User: The target is a predicted GNAT-family N-acyltransferase from Archaea, possibly just one domain of it.

Target sequence: MTVIVRIVAPSTAVVDRSKAVAEGGIDGAADRVGGTPTDGGVGSLATIAAIRYAIFVDEQGVDVAIEWDEYETVAEHVLLVDEGRPIGTARVRRADGALKCERIAVRASDRGAGWGERLMAVCETIARERGLDKCILHAQRRVEEFYHRQGYGVVGEPFEEAGIPHVEMRLELTD

Starting binder: EPLKIEFSKVDDSDKKALVVNVDEEREIVTLTARGQKLVVTGDGSDAESNRQFIEAMLEFKRRLKR

Computed backbone of the complex, before any changes:
Amino acid sequence: MTVIVRIVAPSTAVVDRSKAVAEGGIDGAADRVGGTPTDGGVGSLATIAAIRYAIFVDEQGVDVAIEWDEYETVAEHVLLVDEGRPIGTARVRRADGALKCERIAVRASDRGAGWGERLMAVCETIARERGLDKCILHAQRRVEEFYHRQGYGVVGEPFEEAGIPHVEMRLELTD
Amino acid sequence: EPLKIEFSKVDDSDKKALVVNVDEEREIVTLTARGQKLVVTGDGSDAESNRQFIEAMLEFKRRLKR
Repeated sequence: MTVIVRIVAPSTAVVDRSKAVAEGGIDGAADRVGGTPTDGGVGSLATIAAIRYAIFVDEQGVDVAIEWDEYETVAEHVLLVDEGRPIGTARVRRADGALKCERIAVRASDRGAGWGERLMAVCETIARERGLDKCILHAQRRVEEFYHRQGYGVVGEPFEEAGIPHVEMRLELTD
Repeated sequence: EPLKIEFSKVDDSDKKALVVNVDEEREIVTLTARGQKLVVTGDGSDAESNRQFIEAMLEFKRRLKR
């Protein structure tokens, strides 16, 4: 069973089970999947933080003091859970008339199985729900091709962020 | 019920950049980095609990700065 956990800005929390493959979901039946909190609460946020720090701080060497920033209070947080395992996360916020997708991360053991594409699809659905017609992100240059395959195109000049080469990429949403 | 939020200093000999521990049985979230520790007790799922957690994380971040 795949669960999409969405935590909107601090005034509300939302759990979306529309992608679950398990049958038997009665409303309010479970706040956890295989021990992973899925209620969109503090446990879900802590799980998101653990994934982000494992990937951005431990794996990529981003300074721990800057990984969590002031946008946490206004962004929507996404957590993917599959078969009781936390898989990946993304953070989205409105910026310049677009949905800015940030902190996009899939656990190392789960890469190469389409989960990154699933995260981007969730972000794009959120953008459409909010009436936005584009998504933007800052891609590390080494993963640019992944976003190209999702339909993103490069915008503007390369730049460095946290000492790593980046480019802005943009997807125009149809429908 | 409000989350219980505790900040403390710890021995730098731990040397971990960040430790996030989720104790599901006792509803404790623990973060440790750079001689600072944050413990959050409680398992709220409402907007106020989420705001309290995010604000605690921002305060933890401020305590990590040099």

All structures and binding effects here are computed rather than measured, and may be mistaken.

The first mutation is I54N. In the binder's helix, I54 packs against the target's L45, E72 and T73. Describe how this variant binds compared with the starting design.

Expert: It is predicted to bind far more weakly, so the starting design is the current lead. N54 still meets E72 and T73 and hydrogen-bonds to the target's W68, but it loses L45. The binder's N50 also loses its hydrogen bond to the target's G40 backbone. A small polar amide is probably a poor substitute for a hydrocarbon side chain against leucine, even with a new hydrogen bond.

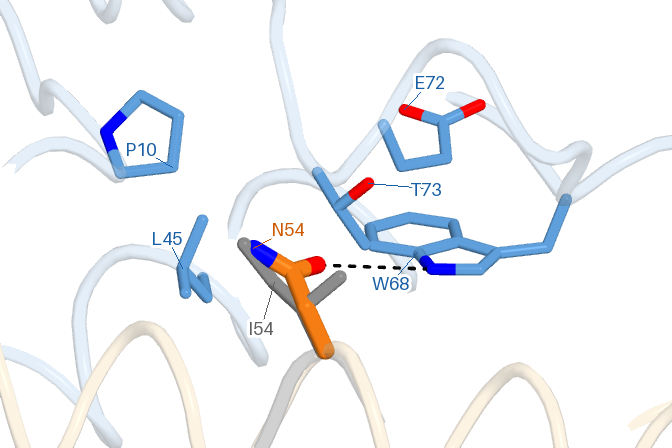
I54N with target residues P10, L45, W68, E72 and T73, showing the old side chain in gray, the new one in orange and the target's residues in blue. Dashes in these pictures mark polar contacts in a single prediction; a bond that most other predictions lack is treated as absent in the text.

User: S45, in a binder loop, only grazes the target's D39, G40 and G41. Would S45T be a gain or a loss for binding?

Expert: Neither, by the prediction, and the current lead stays. Threonine rests against G41, while the binder's V22 and K65 pick up the target's A46 and A65, respectively. Adding a methyl group while keeping the hydroxyl seems too modest a change to matter here.

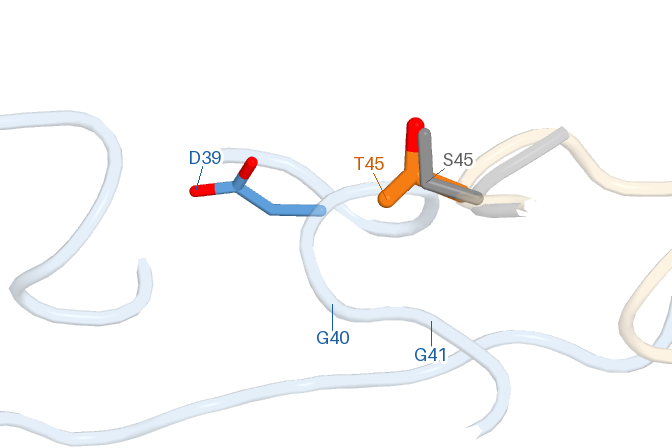
S45T beside the target's D39, G40 and G41.

User: The binder's helical F53 lies against the target's V42, L45 and A46. Is it true that F53Y would leave binding unaffected?

Expert: Yes, predicted binding is essentially unaffected, and the mutation is not kept. Tyrosine covers the same residues, although the binder shifts, its L3 leaves the target's V42 and its N50 loses the bond to G40. The shared six-membered ring likely does the work on this nonpolar patch.

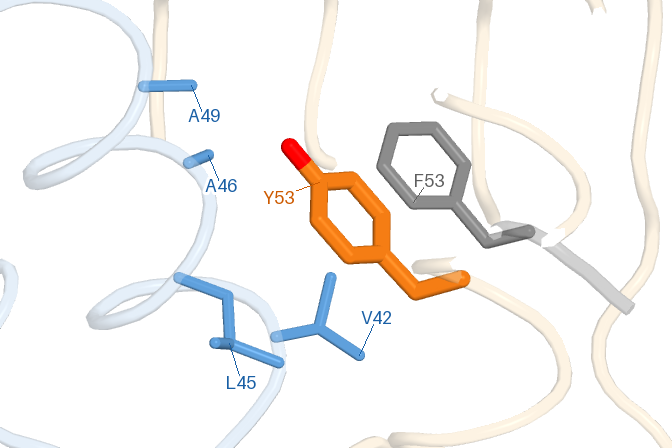
F53Y with the target's V42, L45, A46 and A49.

User: L58, also in the binder's helix, contacts the target's W68 and D69. Could you help me understand how L58R affects recognition of the target?

Expert: Recognition is expected to suffer, so L58 stays. Arginine might seem a natural partner for D69, but it forms no salt bridge and merely brushes the target's T73. The binder moves, and its L3 and V20 come away from the target's V42 and A50. Leucine's nonpolar contact with the tryptophan appears more useful than a positive charge.

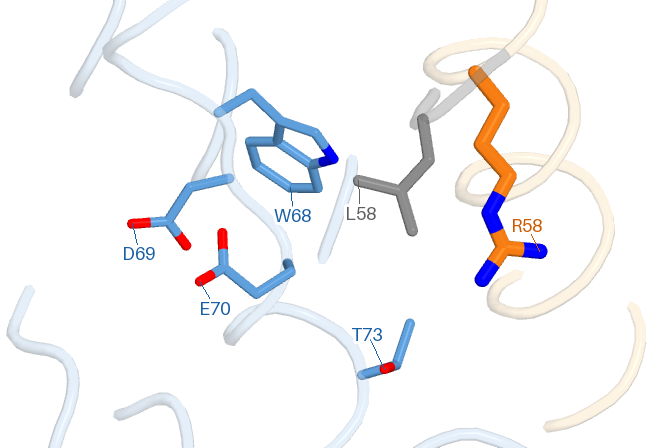
L58R near the target's W68, D69, E70 and T73.

User: Back to the binder's I54, which sits against the target's L45, E72 and T73. How does I54Y stack up against the current lead?

Expert: Behind it in the predictions, though by less than I54N, and it is dropped. Tyrosine keeps E72 and T73 but loses L45, and the binder settles differently. Its ring may supply some nonpolar surface while being the wrong shape to reach the leucine.

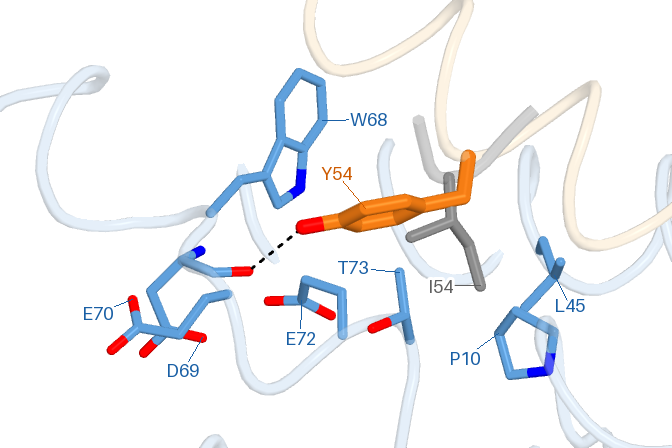
I54Y among the target's P10, L45, W68, D69, E70, E72 and T73.

User: I54R replaces that same isoleucine next to the target's L45, E72 and T73. Describe its binding relative to the current lead.

Expert: Its predicted binding is much weaker, and I54 stays. No reliable bound arrangement emerges, so there are no new contacts to describe. Taken with asparagine and tyrosine, this suggests that the site favors a compact, nonpolar side chain, despite the acidic E72 nearby.

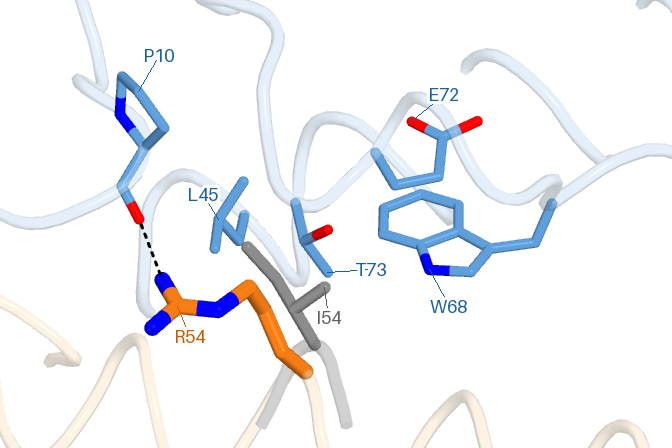
I54R with the target's P10, L45, W68, E72 and T73.

User: R34, in a binder loop, forms a salt bridge with the target's D63. Would R34E be a gain or a loss?

Expert: Neither one is predicted, so the current lead is unchanged. The salt bridge goes, and glutamate hydrogen-bonds to the target's Y53 instead. The binder's L3 and L64 also lose the target's V42 and V64. Either the bridge contributes little, as is common when water can reach one, or the new bond compensates.

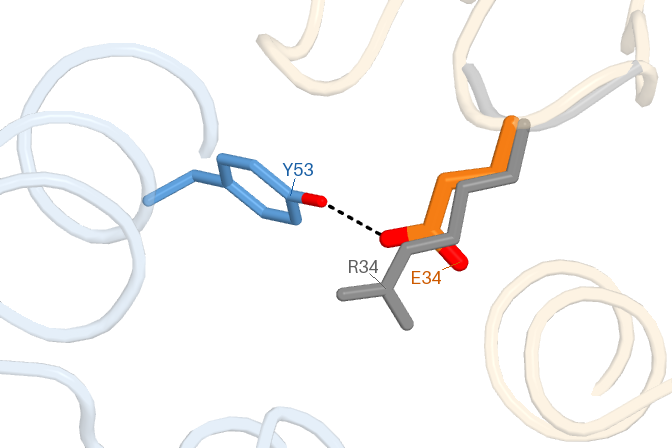
R34E near the target's Y53, with the old binder laid onto the new pose.

User: A17, on the binder's second strand, makes only glancing contact with the target's D58. Is it true that A17I would make no difference to binding?

Expert: Yes, essentially none is expected, and A17 is retained. The binder repositions, and isoleucine finds no lasting contact with the target. Extra hydrophobic bulk presumably offers little without a surface to cover.

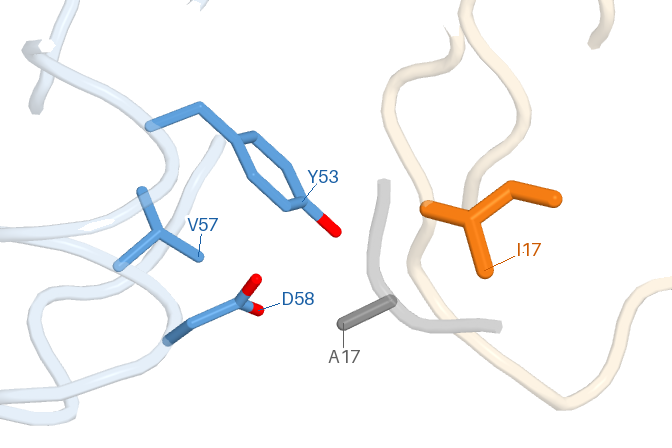
A17I near the target's Y53, V57 and D58.

User: Its neighbor in the binder, L18, rests on the target's Y53. What does L18R do to recognition?

Expert: Modelled recognition looks about the same, so L18 stays. Arginine gives up Y53 and only skims the target's D58. The binder's I28 gains contact with the target's V42, while its N50 loses the bond to G40. The leucine's contact with Y53 appears dispensable.

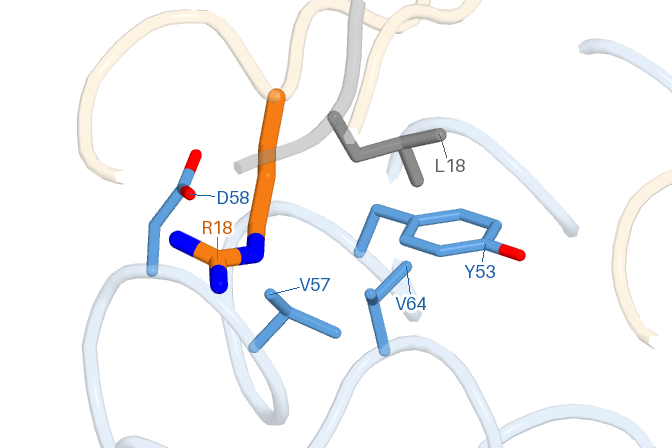
L18R with the target's Y53, V57, D58 and V64.

User: Near the end of the binder's helix, L64 packs against the target's V64 and A65. How does L64S compare with the current lead?

Expert: It falls behind in predicted binding and is set aside. Serine holds no steady contact with the target, and a new contact between the binder's K65 and the target's A65 does not make up the difference. Serine is probably too small and polar to cover this spot, and it may also make the helix end less stable.

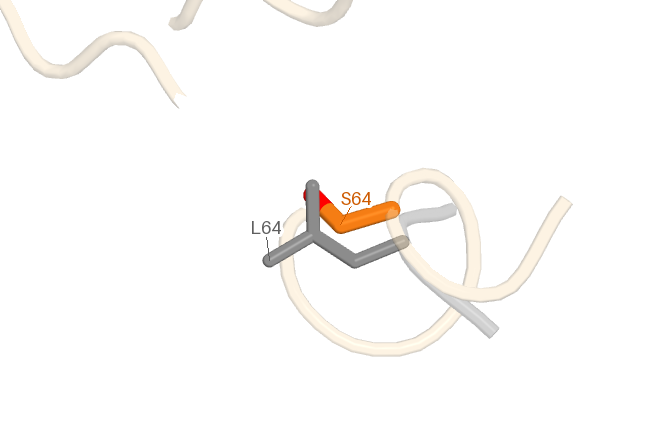
L64S, with the old binder laid onto the new pose and no target residue close enough to be drawn.

User: Returning to the binder's F53, on the target's V42, L45 and A46, describe how F53I binds compared with the current lead.

Expert: Far more weakly, according to the prediction, so F53 stays. The variant has no dependable placement on the target. Since tyrosine is tolerated, hydrophobicity alone seems insufficient: the shorter, branched isoleucine probably cannot span the patch as a flat ring does.

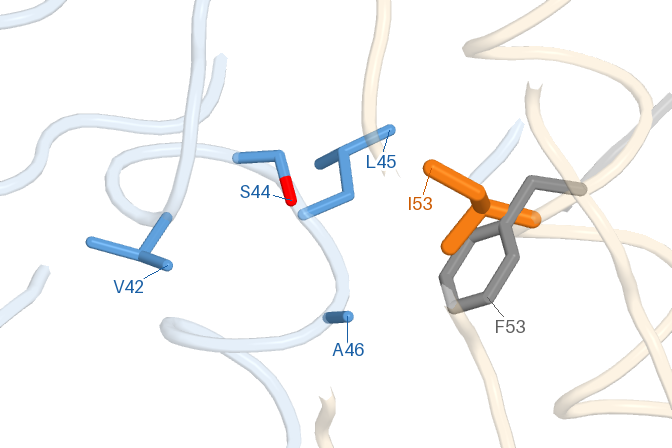
F53I beside the target's V42, S44, L45 and A46.

User: And would F53H, at that same contact with the target's V42, L45 and A46, be a gain or a loss?

Expert: A large predicted loss, and it is not carried forward. Again, the bound position is too uncertain to read contacts from. Histidine is aromatic, but smaller and more polar than phenylalanine. Together, the variants here point to a need for a broad, mostly nonpolar ring.

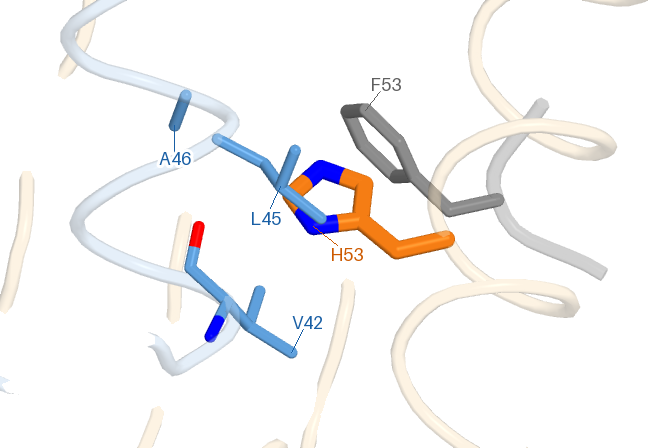
F53H with the target's V42, L45 and A46.

User: L18W is another change to the binder leucine that touches the target's Y53. Is it true that binding would be unaffected?

Expert: Yes, the computed binding is much the same, and the current lead stands. Tryptophan spreads over the target's A49, A50 and Y53. As the binder shifts, its N50 reaches the target's P10 and its R51 hydrogen-bonds to the target's S11 backbone. The contacts do not explain why this brings no gain, but with arginine also tolerated, position 18 looks permissive.

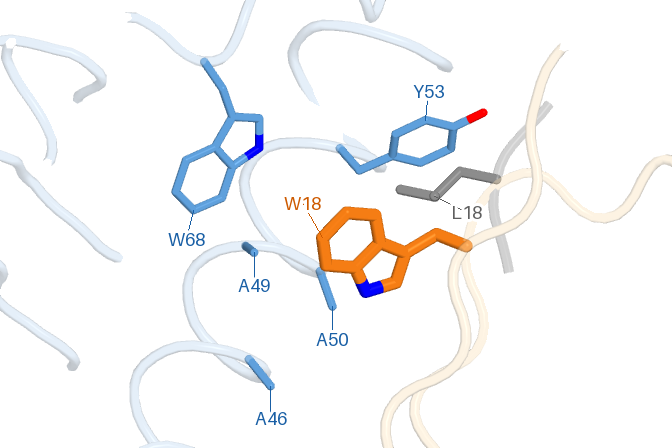
L18W with the target's A46, A49, A50, Y53 and W68, and the old binder laid onto the new pose.

User: M57, in the binder's helix, packs against the target's Y53 and W68. Help me understand the effect of M57L on recognition.

Expert: Recognition is predicted to improve, and M57L becomes the current lead. Leucine keeps W68 and trades Y53 for the target's A49. It is less flexible than methionine and well suited to a helix, so it may fit this nonpolar surface with less loss of freedom.

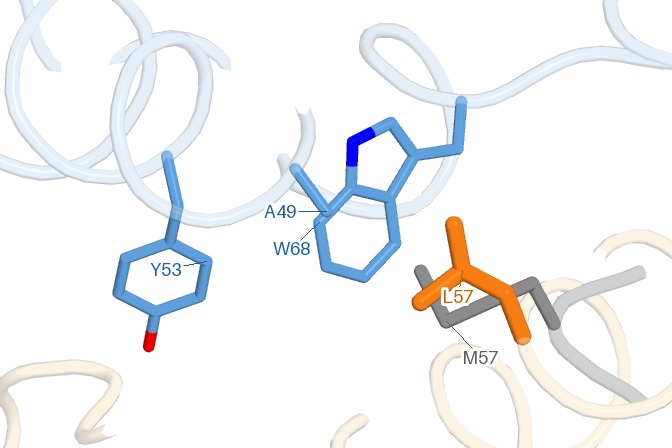
M57L among the target's A49, Y53 and W68.

User: In the M57L design, the binder's loop residue V22 touches the target's G43. How does adding V22I stack up against this current lead?

Expert: Ahead of it in predicted binding, making M57L+V22I the current lead. Isoleucine holds on to G43 and also reaches the target's P37. Its extra carbon plausibly extends the nonpolar contact while preserving valine's branched shape.

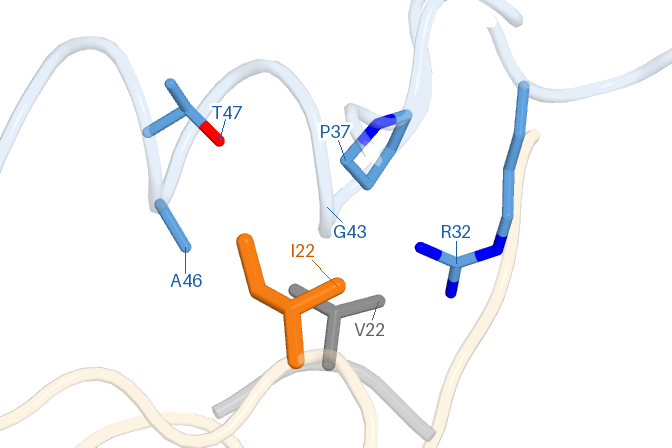
V22I with the target's R32, P37, G43, A46 and T47.

User: D12, in a binder loop, has no persistent contact with the target. Describe how adding D12N affects binding relative to the current lead.

Expert: The variant is expected to bind about equally well, so D12 is kept. Asparagine makes no steady contact either, suggesting that the charge here matters little. The binder's I22 loses the target's P37 without an evident penalty, which casts some doubt on that contact as the whole explanation for V22I.

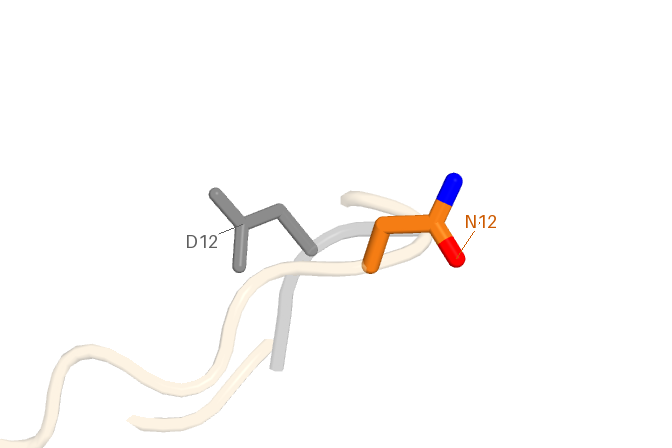
D12N, with the old binder laid onto the new pose and no target residue near enough to be drawn.

User: Which design is best overall, and what does this target want from a binder?

Expert: M57L+V22I is best. It is predicted to bind far better than the starting design, with a confidently modelled interface.

Final binder: EPLKIEFSKVDDSDKKALVVNIDEEREIVTLTARGQKLVVTGDGSDAESNRQFIEALLEFKRRLKR

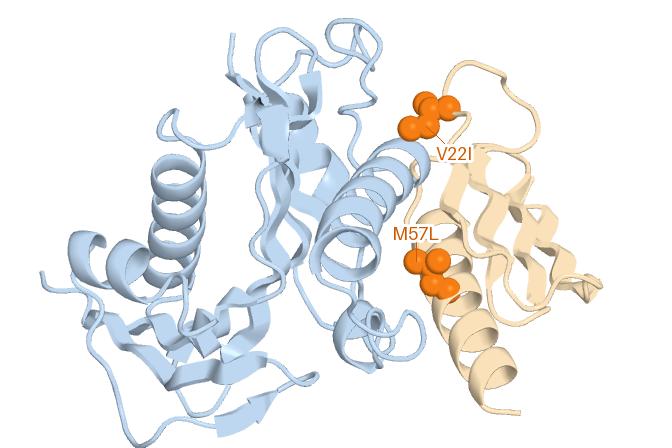
The whole final complex, with the target in pale blue, the binder in pale orange and the side chains changed by M57L+V22I as orange spheres.

The predictions favor a binder helix with a well-fitted nonpolar face. Position 53 needs phenylalanine or tyrosine against the target's V42, L45 and A46, and position 54 does best with isoleucine against L45, E72 and T73. Leucines suit positions 57 and 58, at the target's W68, and position 64, at its V64. Outside the helix, isoleucine is preferred to valine at binder position 22, beside the target's P37 and G43.

The binder's G44 and N50 hydrogen-bond to the target's V42 backbone, N50 also to G40, and K61 to the W68 backbone, though none of these binder residues is tested by mutation. Binder positions 12, 17, 18, 34 and 45 accept the changes tried without a predicted gain.

The predictions argue against isoleucine or histidine at binder position 53, asparagine, tyrosine or arginine at 54, and serine at 64. Above all, they favor keeping the helix's nonpolar contacts over trading them for charge: arginine at 54 or 58 fares worse even with acidic target residues close by.